Researcher: The target is a calponin-homology (CH) domain-containing protein from Onchocercidae.
Target sequence: MAEITELWRECVRWMIECGILDAKHRVAEADAEIGEFATILRDGVLLCLLCNRLCENCIDIKDLQQRPQMAQFLCCKNICEFLKACKNTFEMNSEDLFDPWDLYRLDDFGKVLRTLSKLSSSPVAKLSGIRFTFQFFIRTEK
Starting nanobody, numbered straight along the chain: EVQLVESGGGVVQPGGSLRLSCVASRITVRNHIMAWYRQTPGNQRDWLATIVTERKSHYADSVKGRFTVSRDNAKNTVYLQMNSLRPEDTALYYCRDKLTGYWGQGTLVTVSS

The two are predicted to dock like this:
Amino acid sequence: MAEITELWRECVRWMIECGILDAKHRVAEADAEIGEFATILRDGVLLCLLCNRLCENCIDIKDLQQRPQMAQFLCCKNICEFLKACKNTFEMNSEDLFDPWDLYRLDDFGKVLRTLSKLSSSPVAKLSGIRFTFQFFIRTEK
Amino acid sequence: EVQLVESGGGVVQPGGSLRLSCVASRITVRNHIMAWYRQTPGNQRDWLATIVTERKSHYADSVKGRFTVSRDNAKNTVYLQMNSLRPEDTALYYCRDKLTGYWGQGTLVTVSS
């Protein structure tokens, strides 16, 4: 059986290959919980930086709130910038994109991971020269 | 298939306490984001509490200080300890895995004298 709990670790490895996370980051440790990974993504900063690593300058750094300190509107602004880039630069369908509350409030972190998986395999992201992608699916009940 | 089975519901007087349990199968609760919700007839399910990590949990304002979420990894079970219960806490209570989106079948809590 695919280990659904291990698939988020593939996302961590991808972000390390993209240079967004240090290989020794806490979320890469064997005893890390998925909630720790979700938490570091909640302010949207790493996601926006990821987009710029996959396609140089796709998000204007002036539009990124680099130190939002978990202020709701600043974090959600960053998340919205990430989602706009996914749609406009990486040409993803709206149905593949999560809602900002899925991440900021953790309403559906599985949907966040599906968006990241789709992003990693997008044609624009593959042009970056990063040869790592990951696949994320949730087993559906019959 | 992921299965979440809630139990521990029942009838209790105002001011009383109950502990709800959610036993999971086909997932390991430590590796998922587990949460409790409740629903009254004709309304959407309301979020109550989420375990984010072993030491970090979040609560809706309406239950903060009265409800405590916890888990027992050895039993693959999530708990909701409900204290100082009020008639407005009467609802069907659900466990949810926020990673997979699966819901339990619910357990009924009735708070009445």
């Amino acid at each position: 059986m695919a280990e659904i709990t291990e698939l988020w670790r593939e996302c961590v490895r991808w972000m390390i290959e993209c240079g967004i996370l240090d290989a020794k980051h806490r979320v890469a440790e064997a005893d890390a919980e998925i909630g720790e990974f979700a938490t570091i993504l909640r302010d949207g900063v790493l996601l926006c930086l990821l987009c710029n690593r996959l396609c140089e300058n796709c998000i204007d750094i002036k539009d990124l709130q680099q130190r939002p300190q978990m202020a709701q509107f600043l974090c959600c602004k960053n998340i919205c910038e990430f989602l706009k880039a996914c749609k406009n630069t990486f040409e993803m369908n709206s149905e593949d994109l999560f809602d900002p509350w899925d991440l900021y409030r953790l309403d559906d972190f599985g949907k966040v991971l599906r968006t990241l998986s789709k992003l990693s395999s997008s044609p624009v992201a593959k042009l970056s020269g990063i040869r790592f992608t990951f696949q994320f699916f949730i087993r559906t009940e019959k | 298939e992921v299965q979440l089975v809630e139990s521990g519901g029942g009838v209790v007087q105002p001011g009383g306490s109950l502990r709800l349990s959610c036993v999971a199968s086909r997932i390991t609760v430590r590796n998922h984001i587990m949460a409790w919700y409740r629903q009254t007839p004709g309304n959407q399910r309301d979020w109550l509490a989420t375990i984010v990590t072993e030491r970090k949990s979040h609560y809706a304002d309406s239950v903060k200080g009265r409800f405590t979420v916890s888990r027992d990894n050895a039993k693959n079970t999530v708990y909701l300890q409900m204290n100082s219960l009020r008639p407005e806490d009467t609802a069907l209570y659900y466990c949810r895995d926020k990673l997979t989106g699966y819901w339990g079948q619910g357990t009924l809590v009735t708070v009445s004298s």
The structures and the binding outcomes discussed here are all computed by a model; none has been measured.

Researcher: The first substitution is Lys56Glu, in CDR2. Does this mutant show enhanced predicted affinity over the running best, which for now is the starting design?

Modeller: In the starting design, Lys56 sits near the target's Thr39, on a helix, without making a settled contact. Yes, predicted affinity is enhanced, and Lys56Glu is carried forward. Glu56 now hydrogen-bonds to Thr39, and the binder's Leu99 also comes to pack on the target's Ile4. The target's Arg42 is close by, so a negative charge probably suits this spot better than a positive one.

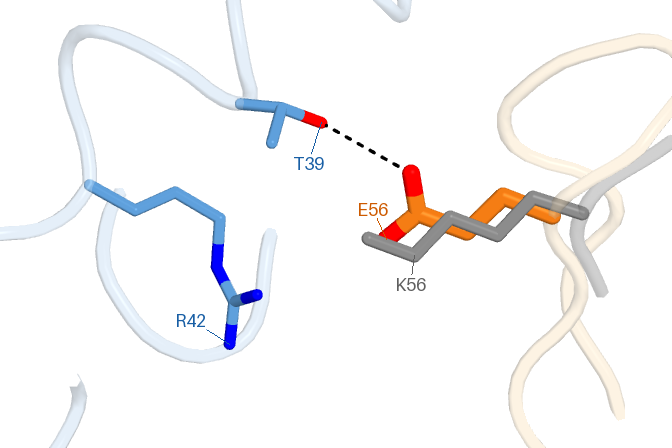
Lys56Glu in close-up, with the old side chain in gray, the new one in orange and the target's Thr39 and Arg42 in blue. Each close-up shows one of several predicted models, with close polar atoms joined by dashes; only those that persist from model to model count as bonds in the text.

Researcher: Next is Asn31Leu, in CDR1. I only have budget for mutants predicted to improve binding. Does it qualify?

Modeller: Asn31 packs on the target's Thr5, in a loop. The mutant doesn't qualify; predicted binding goes down by a wide margin, and the running best stays as it was. Leu31 still packs on Thr5, so the visible damage is elsewhere. The binder's Arg30 loses its hydrogen bond to the backbone of the target's Asp31 and its packing on Glu33, and Leu99 loses Ile4. Tyr102 gains packing on the target's Glu141. The likely cost is the loss of those neighbouring contacts, though the model doesn't show why this substitution disturbs them.

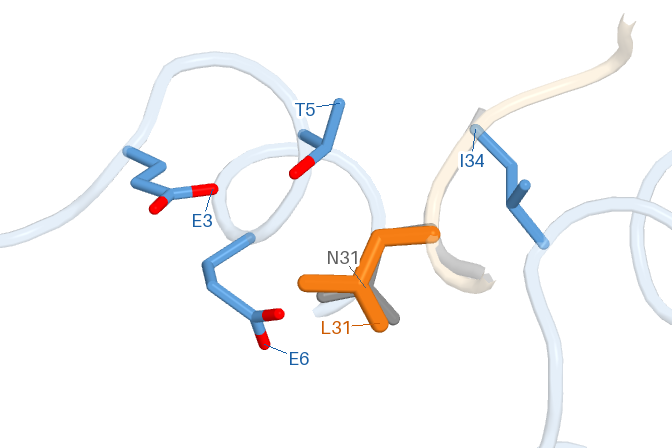
Asn31Leu in close-up, with the target's Glu3, Thr5, Glu6 and Ile34.

Researcher: Staying in CDR1, take Thr28Ile. In the computational model, does it tighten or loosen the complex with the target?

Modeller: Thr28 only comes near the target's Glu3. Neither; the modelled complex ranks about the same, and the substitution is not kept. Ile28 has no steady contact with the target either. This position probably lies too far out on the edge of the interface for its side chain to matter much.

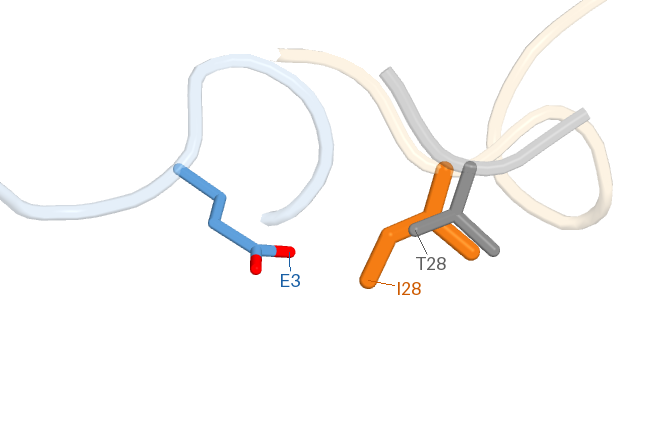
Thr28Ile in close-up, beside the target's Glu3.

Researcher: Now Val52Thr, in CDR2. Is predicted affinity enhanced over the running best?

Modeller: Val52 packs on the target's Gly35, in a helix, and on Leu106, in a loop. No, predicted affinity is strongly diminished, and the running best stands. The model no longer places this mutant on the target with confidence, so there are no new contacts to describe. Threonine is close to valine in size but more polar, which probably makes it a poorer partner for the greasy side chain of Leu106.

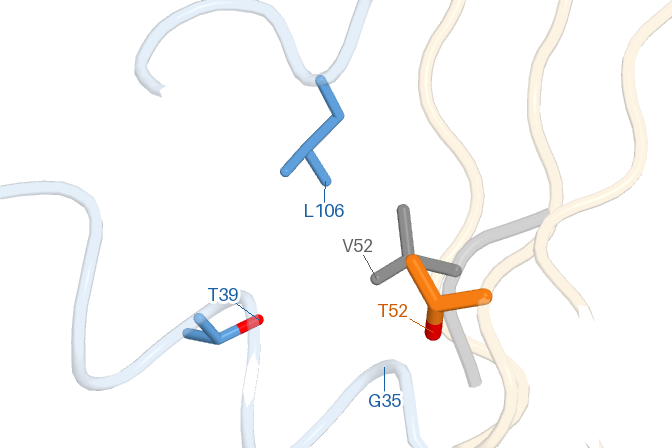
Val52Thr in close-up, laid onto the earlier design's pose, with the target's Gly35, Thr39 and Leu106.

Researcher: On to CDR3, with Lys98Arg. Does this one qualify as a predicted improvement?

Modeller: The side chain of Lys98 hydrogen-bonds to the backbone of the target's Leu106 and packs on Asp107, while its own backbone bonds to the backbone of Phe109. The mutant qualifies; predicted binding goes up, and Arg98 joins the running best. Arg98 keeps the backbone pairing with Phe109, and its side chain now hydrogen-bonds to the backbone of both Arg105 and Leu106. It also packs on Leu106 and Asp107 and forms a salt bridge with Asp107. Arginine keeps the positive charge but can make more hydrogen bonds than lysine, which probably helps here.

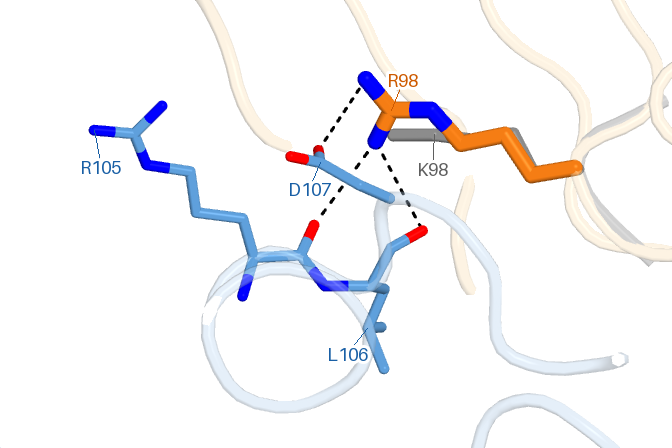
Lys98Arg in close-up, with the target's Arg105, Leu106 and Asp107.

Researcher: With Arg98 in place, try Asn31Leu once more. Does it tighten or loosen the modelled complex?

Modeller: Asn31 still packs on the target's Thr5. The substitution loosens the complex by a large margin in the model, and the running best keeps Asn31. Leu31 again holds on to Thr5, while Arg30 again loses both the Asp31 backbone and Glu33. This time Leu99 gives up its packing on the target's Phe109. As before, the loss of neighbouring contacts is the likely cost.

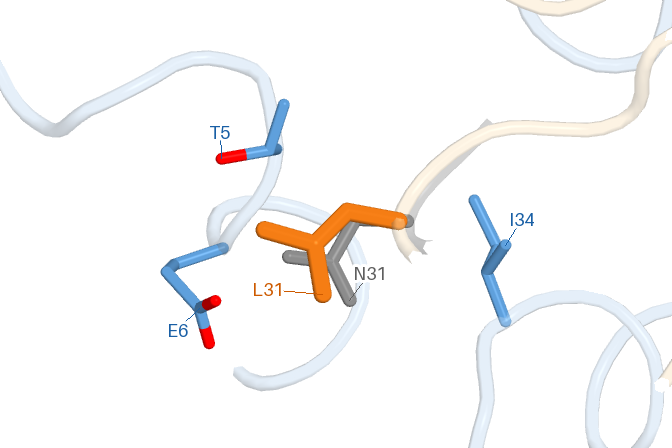
Asn31Leu in close-up on the design carrying Arg98, with the target's Thr5, Glu6 and Ile34.

Researcher: The next mutant combines three substitutions: Arg30Asn and Ile33Glu in CDR1, and Thr53Arg in CDR2. Is its predicted affinity enhanced?

Modeller: Arg30 hydrogen-bonds to the backbone of the target's Asp31 and packs on Glu33. Ile33 packs on Phe109, and Thr53 packs on Gly35 and Glu36. No, predicted affinity is far lower, and none of the three is kept. The model gives no reliable placement for the mutant. A charged glutamate facing Phe109, where a greasy isoleucine was, is a plausible problem, but the three changes can't be separated.

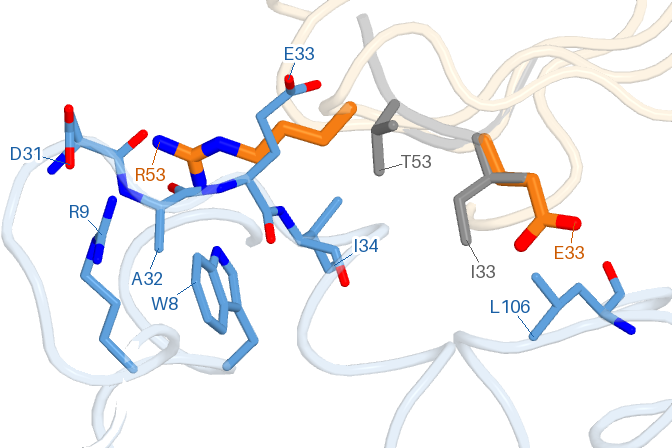
Thr53Arg and Ile33Glu in close-up, laid onto the earlier design's pose, with target residues including Asp31, Glu33, Ile34 and Leu106.

Researcher: Another triple: Arg30Leu in CDR1, with Arg98Glu and Leu99Tyr in CDR3. Does it qualify for a budget reserved for predicted gains?

Modeller: Arg30 has the contacts just described. Arg98 bonds to the backbone of Arg105 and Leu106 and pairs with Asp107, and Leu99 packs on the target's Ile4, Ile34 and Phe109. It doesn't qualify; predicted binding drops sharply, and the running best is unchanged. Again the model can't settle on a bound arrangement. Glu98 would bring a negative charge towards the negative Asp107, which probably hurts, though the share of each substitution is unknown.

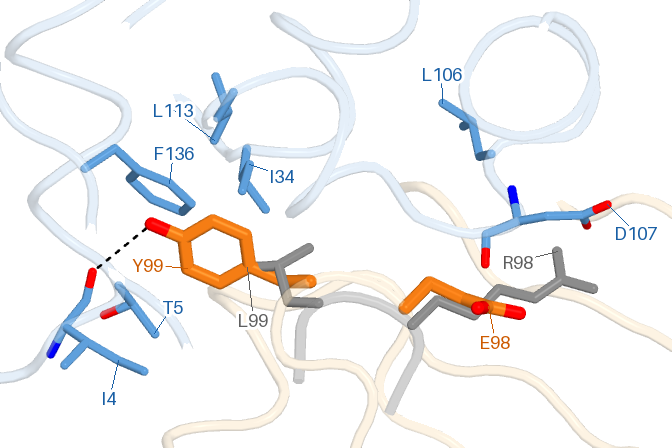
Leu99Tyr and Arg98Glu in close-up, with target residues including Ile4, Ile34, Leu106, Asp107 and Phe136.

Researcher: Back to a single substitution, His32Arg in CDR1. Tighter or looser in the model?

Modeller: His32 lies near the target's Ile4, Thr5 and Ile34 without a firm contact. The substitution loosens the modelled complex, plainly but not drastically, so His32 stays. On paper the new contacts look favourable: Arg32 forms a salt bridge with the target's Glu3 and packs on Thr5, and Ile33 gains packing on Leu106. The contacts don't explain the poorer prediction.

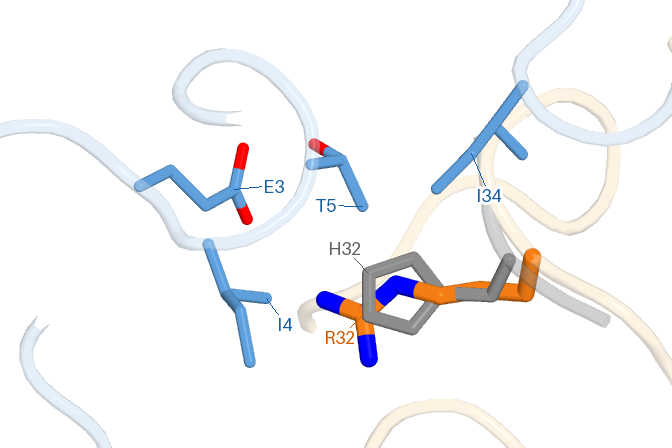
His32Arg in close-up, with the target's Glu3, Ile4, Thr5 and Ile34.

Researcher: Now Arg30Leu and Asn31Trp in CDR1, together with Tyr102Gln in CDR3. Does this mutant show enhanced predicted affinity?

Modeller: Arg30 holds the Asp31 backbone and Glu33, Asn31 packs on Thr5, and Tyr102 hovers near the target's Arg139 and Thr140. No, predicted affinity is greatly diminished, and the running best remains. Leu30 is merely close to Glu33, Trp31 packs on Thr5 and Glu33, and Gln102 has no steady partner. Glu56 also loses its hydrogen bond to Thr39. Leucine can't replace arginine's charge or side-chain hydrogen bonds, which may be part of the cost, but the substitutions came together.

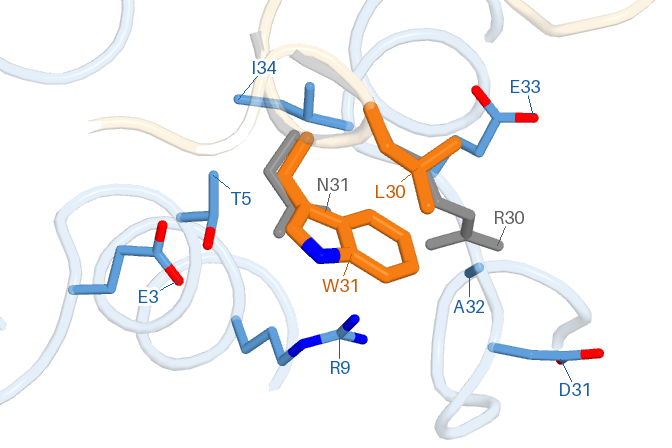
Asn31Trp and Arg30Leu in close-up, with target residues including Thr5, Asp31, Glu33 and Ile34.

Researcher: The next triple is His32Asn in CDR1 with Thr53Pro and Glu54Asp in CDR2. Is it a predicted improvement worth paying for?

Modeller: His32 is near Ile4, Thr5 and Ile34, and Thr53 packs on Gly35 and Glu36. Glu54 bonds through its backbone to the target's Glu33, although their like charges sit close together. It isn't worth paying for; predicted binding falls steeply, and the running best holds. The mutant has no dependable modelled pose. Proline is rigid and may not suit the CDR2 loop, but nothing here isolates it from the other two.

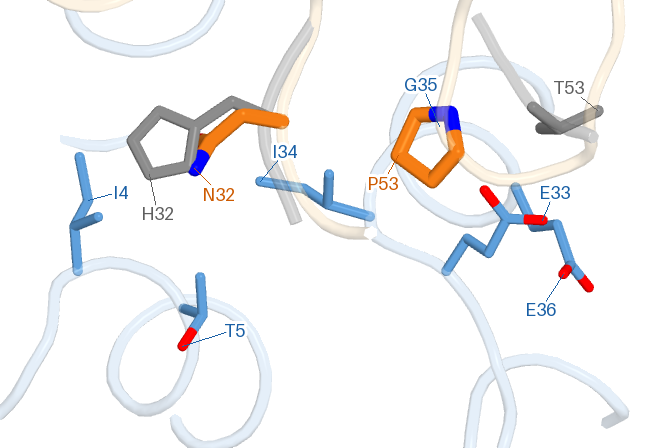
Thr53Pro and His32Asn in close-up, laid onto the earlier design's pose, with target residues including Thr5, Glu33, Gly35 and Glu36.

Researcher: Return to position 98, this time with Arg98Gln. Does the model see a tighter or a looser complex?

Modeller: Arg98 has its salt bridge with Asp107, its side-chain bonds to the backbone of Arg105 and Leu106, and its backbone pairing with Phe109. The substitution tightens the modelled complex, and Gln98 enters the running best. Its side chain hydrogen-bonds to the backbone of Leu106 and Asp107 and packs on Asp107, and its own backbone pairs with Phe109 and Gly110. The binder's Arg96 also gains a salt bridge with the target's Asp108. Hydrogen bonding to this loop's backbone probably matters more than a positive charge at position 98.

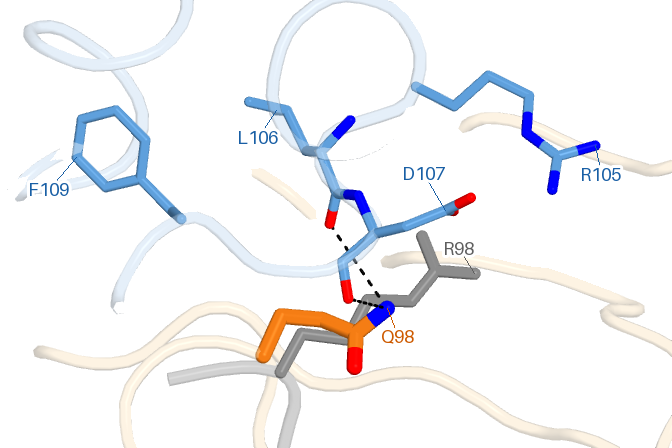
Arg98Gln in close-up, with the target's Arg105, Leu106, Asp107 and Phe109.

Researcher: Three CDR1 substitutions together: Ile27Tyr, Arg30His and Ile33Phe. Is predicted affinity enhanced over the running best?

Modeller: Ile27 has no steady contact with the target, Arg30 holds the Asp31 backbone and Glu33, and Ile33 packs on Phe109. No, predicted affinity is much lower, and all three are dropped. The model finds no trustworthy placement. Phenylalanine is bulkier than isoleucine and may not fit at position 33, but the trio can't be untangled.

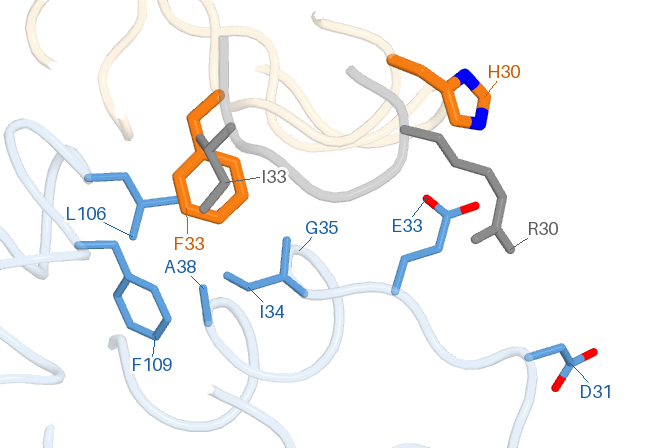
Ile33Phe and Arg30His in close-up, with target residues including Asp31, Glu33, Gly35, Leu106 and Phe109.

Researcher: With Gln98 now in the background, take His32Arg alone again. Does it qualify?

Modeller: His32 now packs on the target's Thr5. It doesn't qualify; predicted binding goes down a long way, and His32 stays. Arg32 also packs on Thr5. Around it, Asn31 and Thr53 gain packing on Glu33, and Ile33 gains Ile34, while Arg30 loses its hydrogen bond to the Asp31 backbone. That single loss hardly seems enough to explain so large a drop, so the cause stays open.

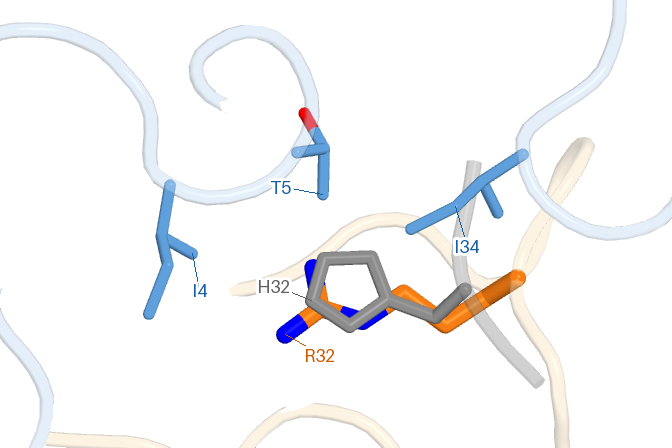
His32Arg in close-up on the design carrying Gln98, with the target's Ile4, Thr5 and Ile34.

Researcher: Now combine His32Arg with Asn31Leu, also in CDR1, and Thr100Glu in CDR3. Tighter or looser?

Modeller: Asn31 is close to Thr5 and Ile34, His32 packs on Thr5, and Thr100 lies near the target's Ile138 and Arg139. The trio tightens the modelled complex, and all three are carried forward. Leu31 and Arg32 both pack on Thr5, and Glu100 packs on Ile4. Trp47 gains packing on the target's Arg105 and His58 on Arg42, while Arg30 loses the Asp31 backbone. Arg32 alone fared badly on this same background, so the gain depends on Leu31, Glu100 or the combination; the contacts don't say which.

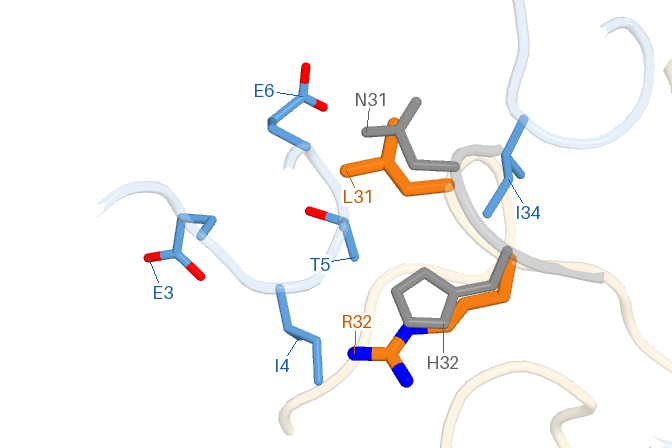
Asn31Leu and His32Arg in close-up, with target residues including Glu3, Ile4, Thr5 and Ile34.

Researcher: Next come Val52Leu and Glu54Ile in CDR2, with Leu99Ile in CDR3. Is predicted affinity enhanced?

Modeller: Val52 packs on Gly35 and Leu106, Glu54 is merely near Glu33, and Leu99 packs on Thr5, Ile34 and Phe136. No, predicted affinity is far weaker, and the running best stands. Leu52 reaches Thr39 as well as Gly35 and Leu106, Ile54 has no steady contact, and Ile99 packs on Ile4, Ile34 and Phe109. Meanwhile Thr53 loses Gly35 and Glu36, and Arg96 loses its salt bridge with Asp108. The larger leucine at 52 may crowd its neighbours, but the changes came as a set.

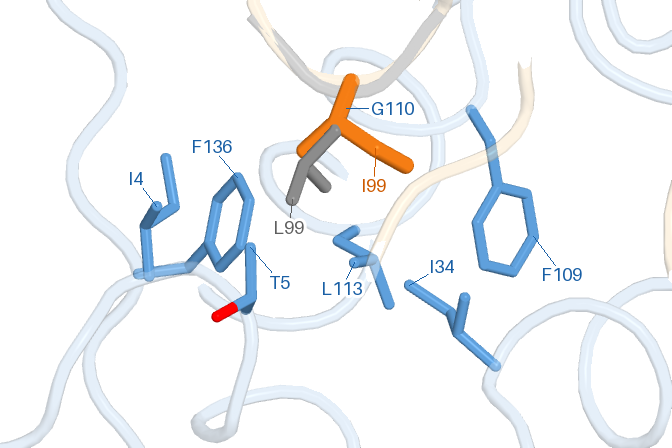
Leu99Ile in close-up, with target residues including Ile4, Thr5, Ile34, Phe109 and Phe136.

Researcher: A single substitution at position 31: Leu31Trp. Does it earn a place as a predicted improvement?

Modeller: Leu31 packs on Thr5. It doesn't earn one; predicted binding goes down heavily, and Leu31 stays. Trp31 packs on Thr5 and Glu33, and new salt bridges appear between Arg30 and Glu33 and between Glu56 and Arg42. Leu99, however, loses Thr5 and Phe136. Tryptophan is much bulkier than leucine, and it probably costs the interface more at Leu99 than it adds.

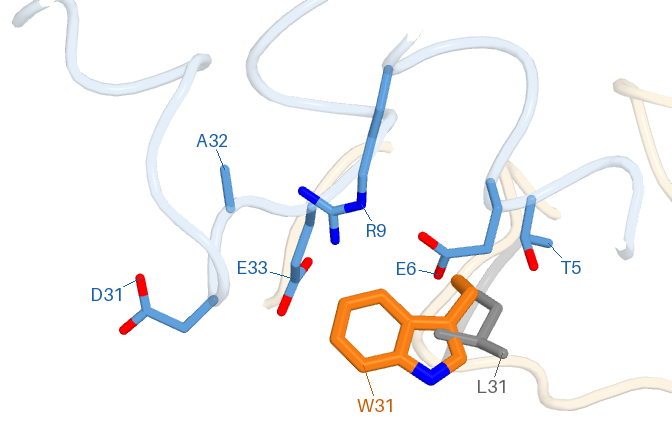
Leu31Trp in close-up, with target residues including Thr5, Asp31 and Glu33.

Researcher: And Leu99Thr, in CDR3: does it tighten or loosen the modelled complex?

Modeller: Leu99 packs on Thr5, Ile34 and Phe136. The substitution loosens the complex greatly in the model, so Leu99 is kept. Thr99 packs on Ile4 and its backbone bonds to that of Gly110, but the old packing is gone, and Gln98 loses its hydrogen bond to the Leu106 backbone. Threonine is smaller and more polar than leucine, so it probably fills this greasy site poorly.

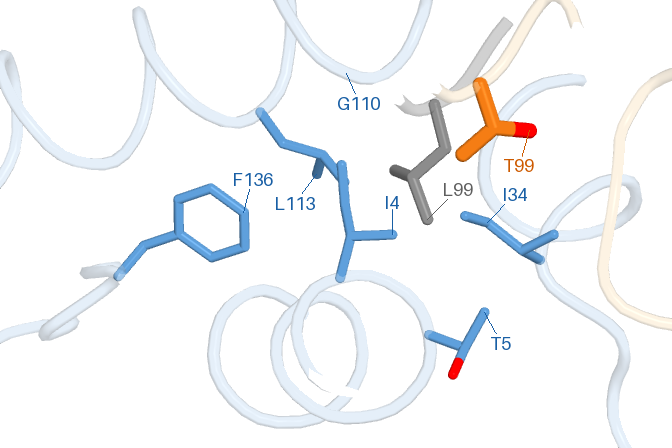
Leu99Thr in close-up, with target residues including Ile4, Thr5, Ile34, Gly110 and Phe136.

Researcher: Which design stands as the overall best?

Modeller: The one carrying Asn31Leu, His32Arg, Lys56Glu, Lys98Gln and Thr100Glu, which is predicted to bind far better than the starting design.
Final sequence: EVQLVESGGGVVQPGGSLRLSCVASRITVRLRIMAWYRQTPGNQRDWLATIVTERESHYADSVKGRFTVSRDNAKNTVYLQMNSLRPEDTALYYCRDQLEGYWGQGTLVTVSS

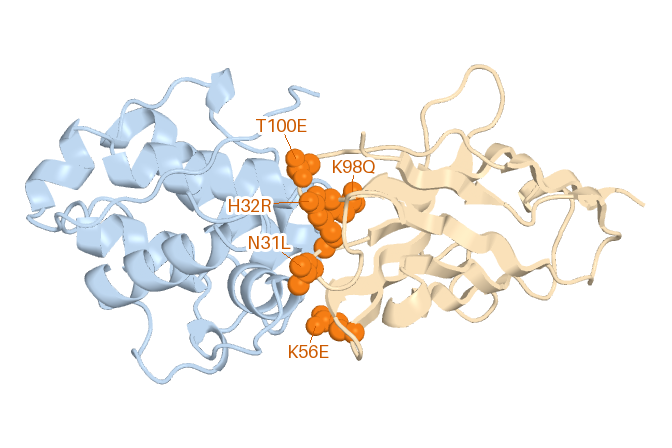
The whole final complex, with the target in pale blue, the binder in pale orange and the side chains that differ from the start as orange spheres.

Researcher: What, then, does this target want from a binder?

Modeller: The predictions favor a greasy core flanked by polar contacts. Leu99 belongs against Thr5, Ile34 and Phe136, and Val52 against Gly35 and Leu106. Threonine fails at either position on its own, so polar replacements there are best avoided. Ile33 packs on Gly35, Leu106 and Phe109; glutamate and phenylalanine appear there only in losing combinations, so the case against them is weaker.

Position 98 wants a side chain that hydrogen-bonds to the backbone of the 106–107 loop. Glutamine is favored over arginine, and arginine over lysine; glutamate is suspect, though tried only in company. Glu56 suits Thr39. Arg96 pairs with Asp108 and Arg71 with Glu33, but neither arginine was ever varied.

Around Thr5, context matters. Leu31 and Arg32 are favored together with Glu100, yet each loses when introduced alone into earlier designs. Tryptophan at 31 is best avoided. Thr53 offers a small side chain to Gly35 and Glu36, and arginine or proline there appears only in losing sets. Replacements for Arg30 and Glu54 are likewise unproven, since none was tried alone. Position 28 looks tolerant, at least of isoleucine.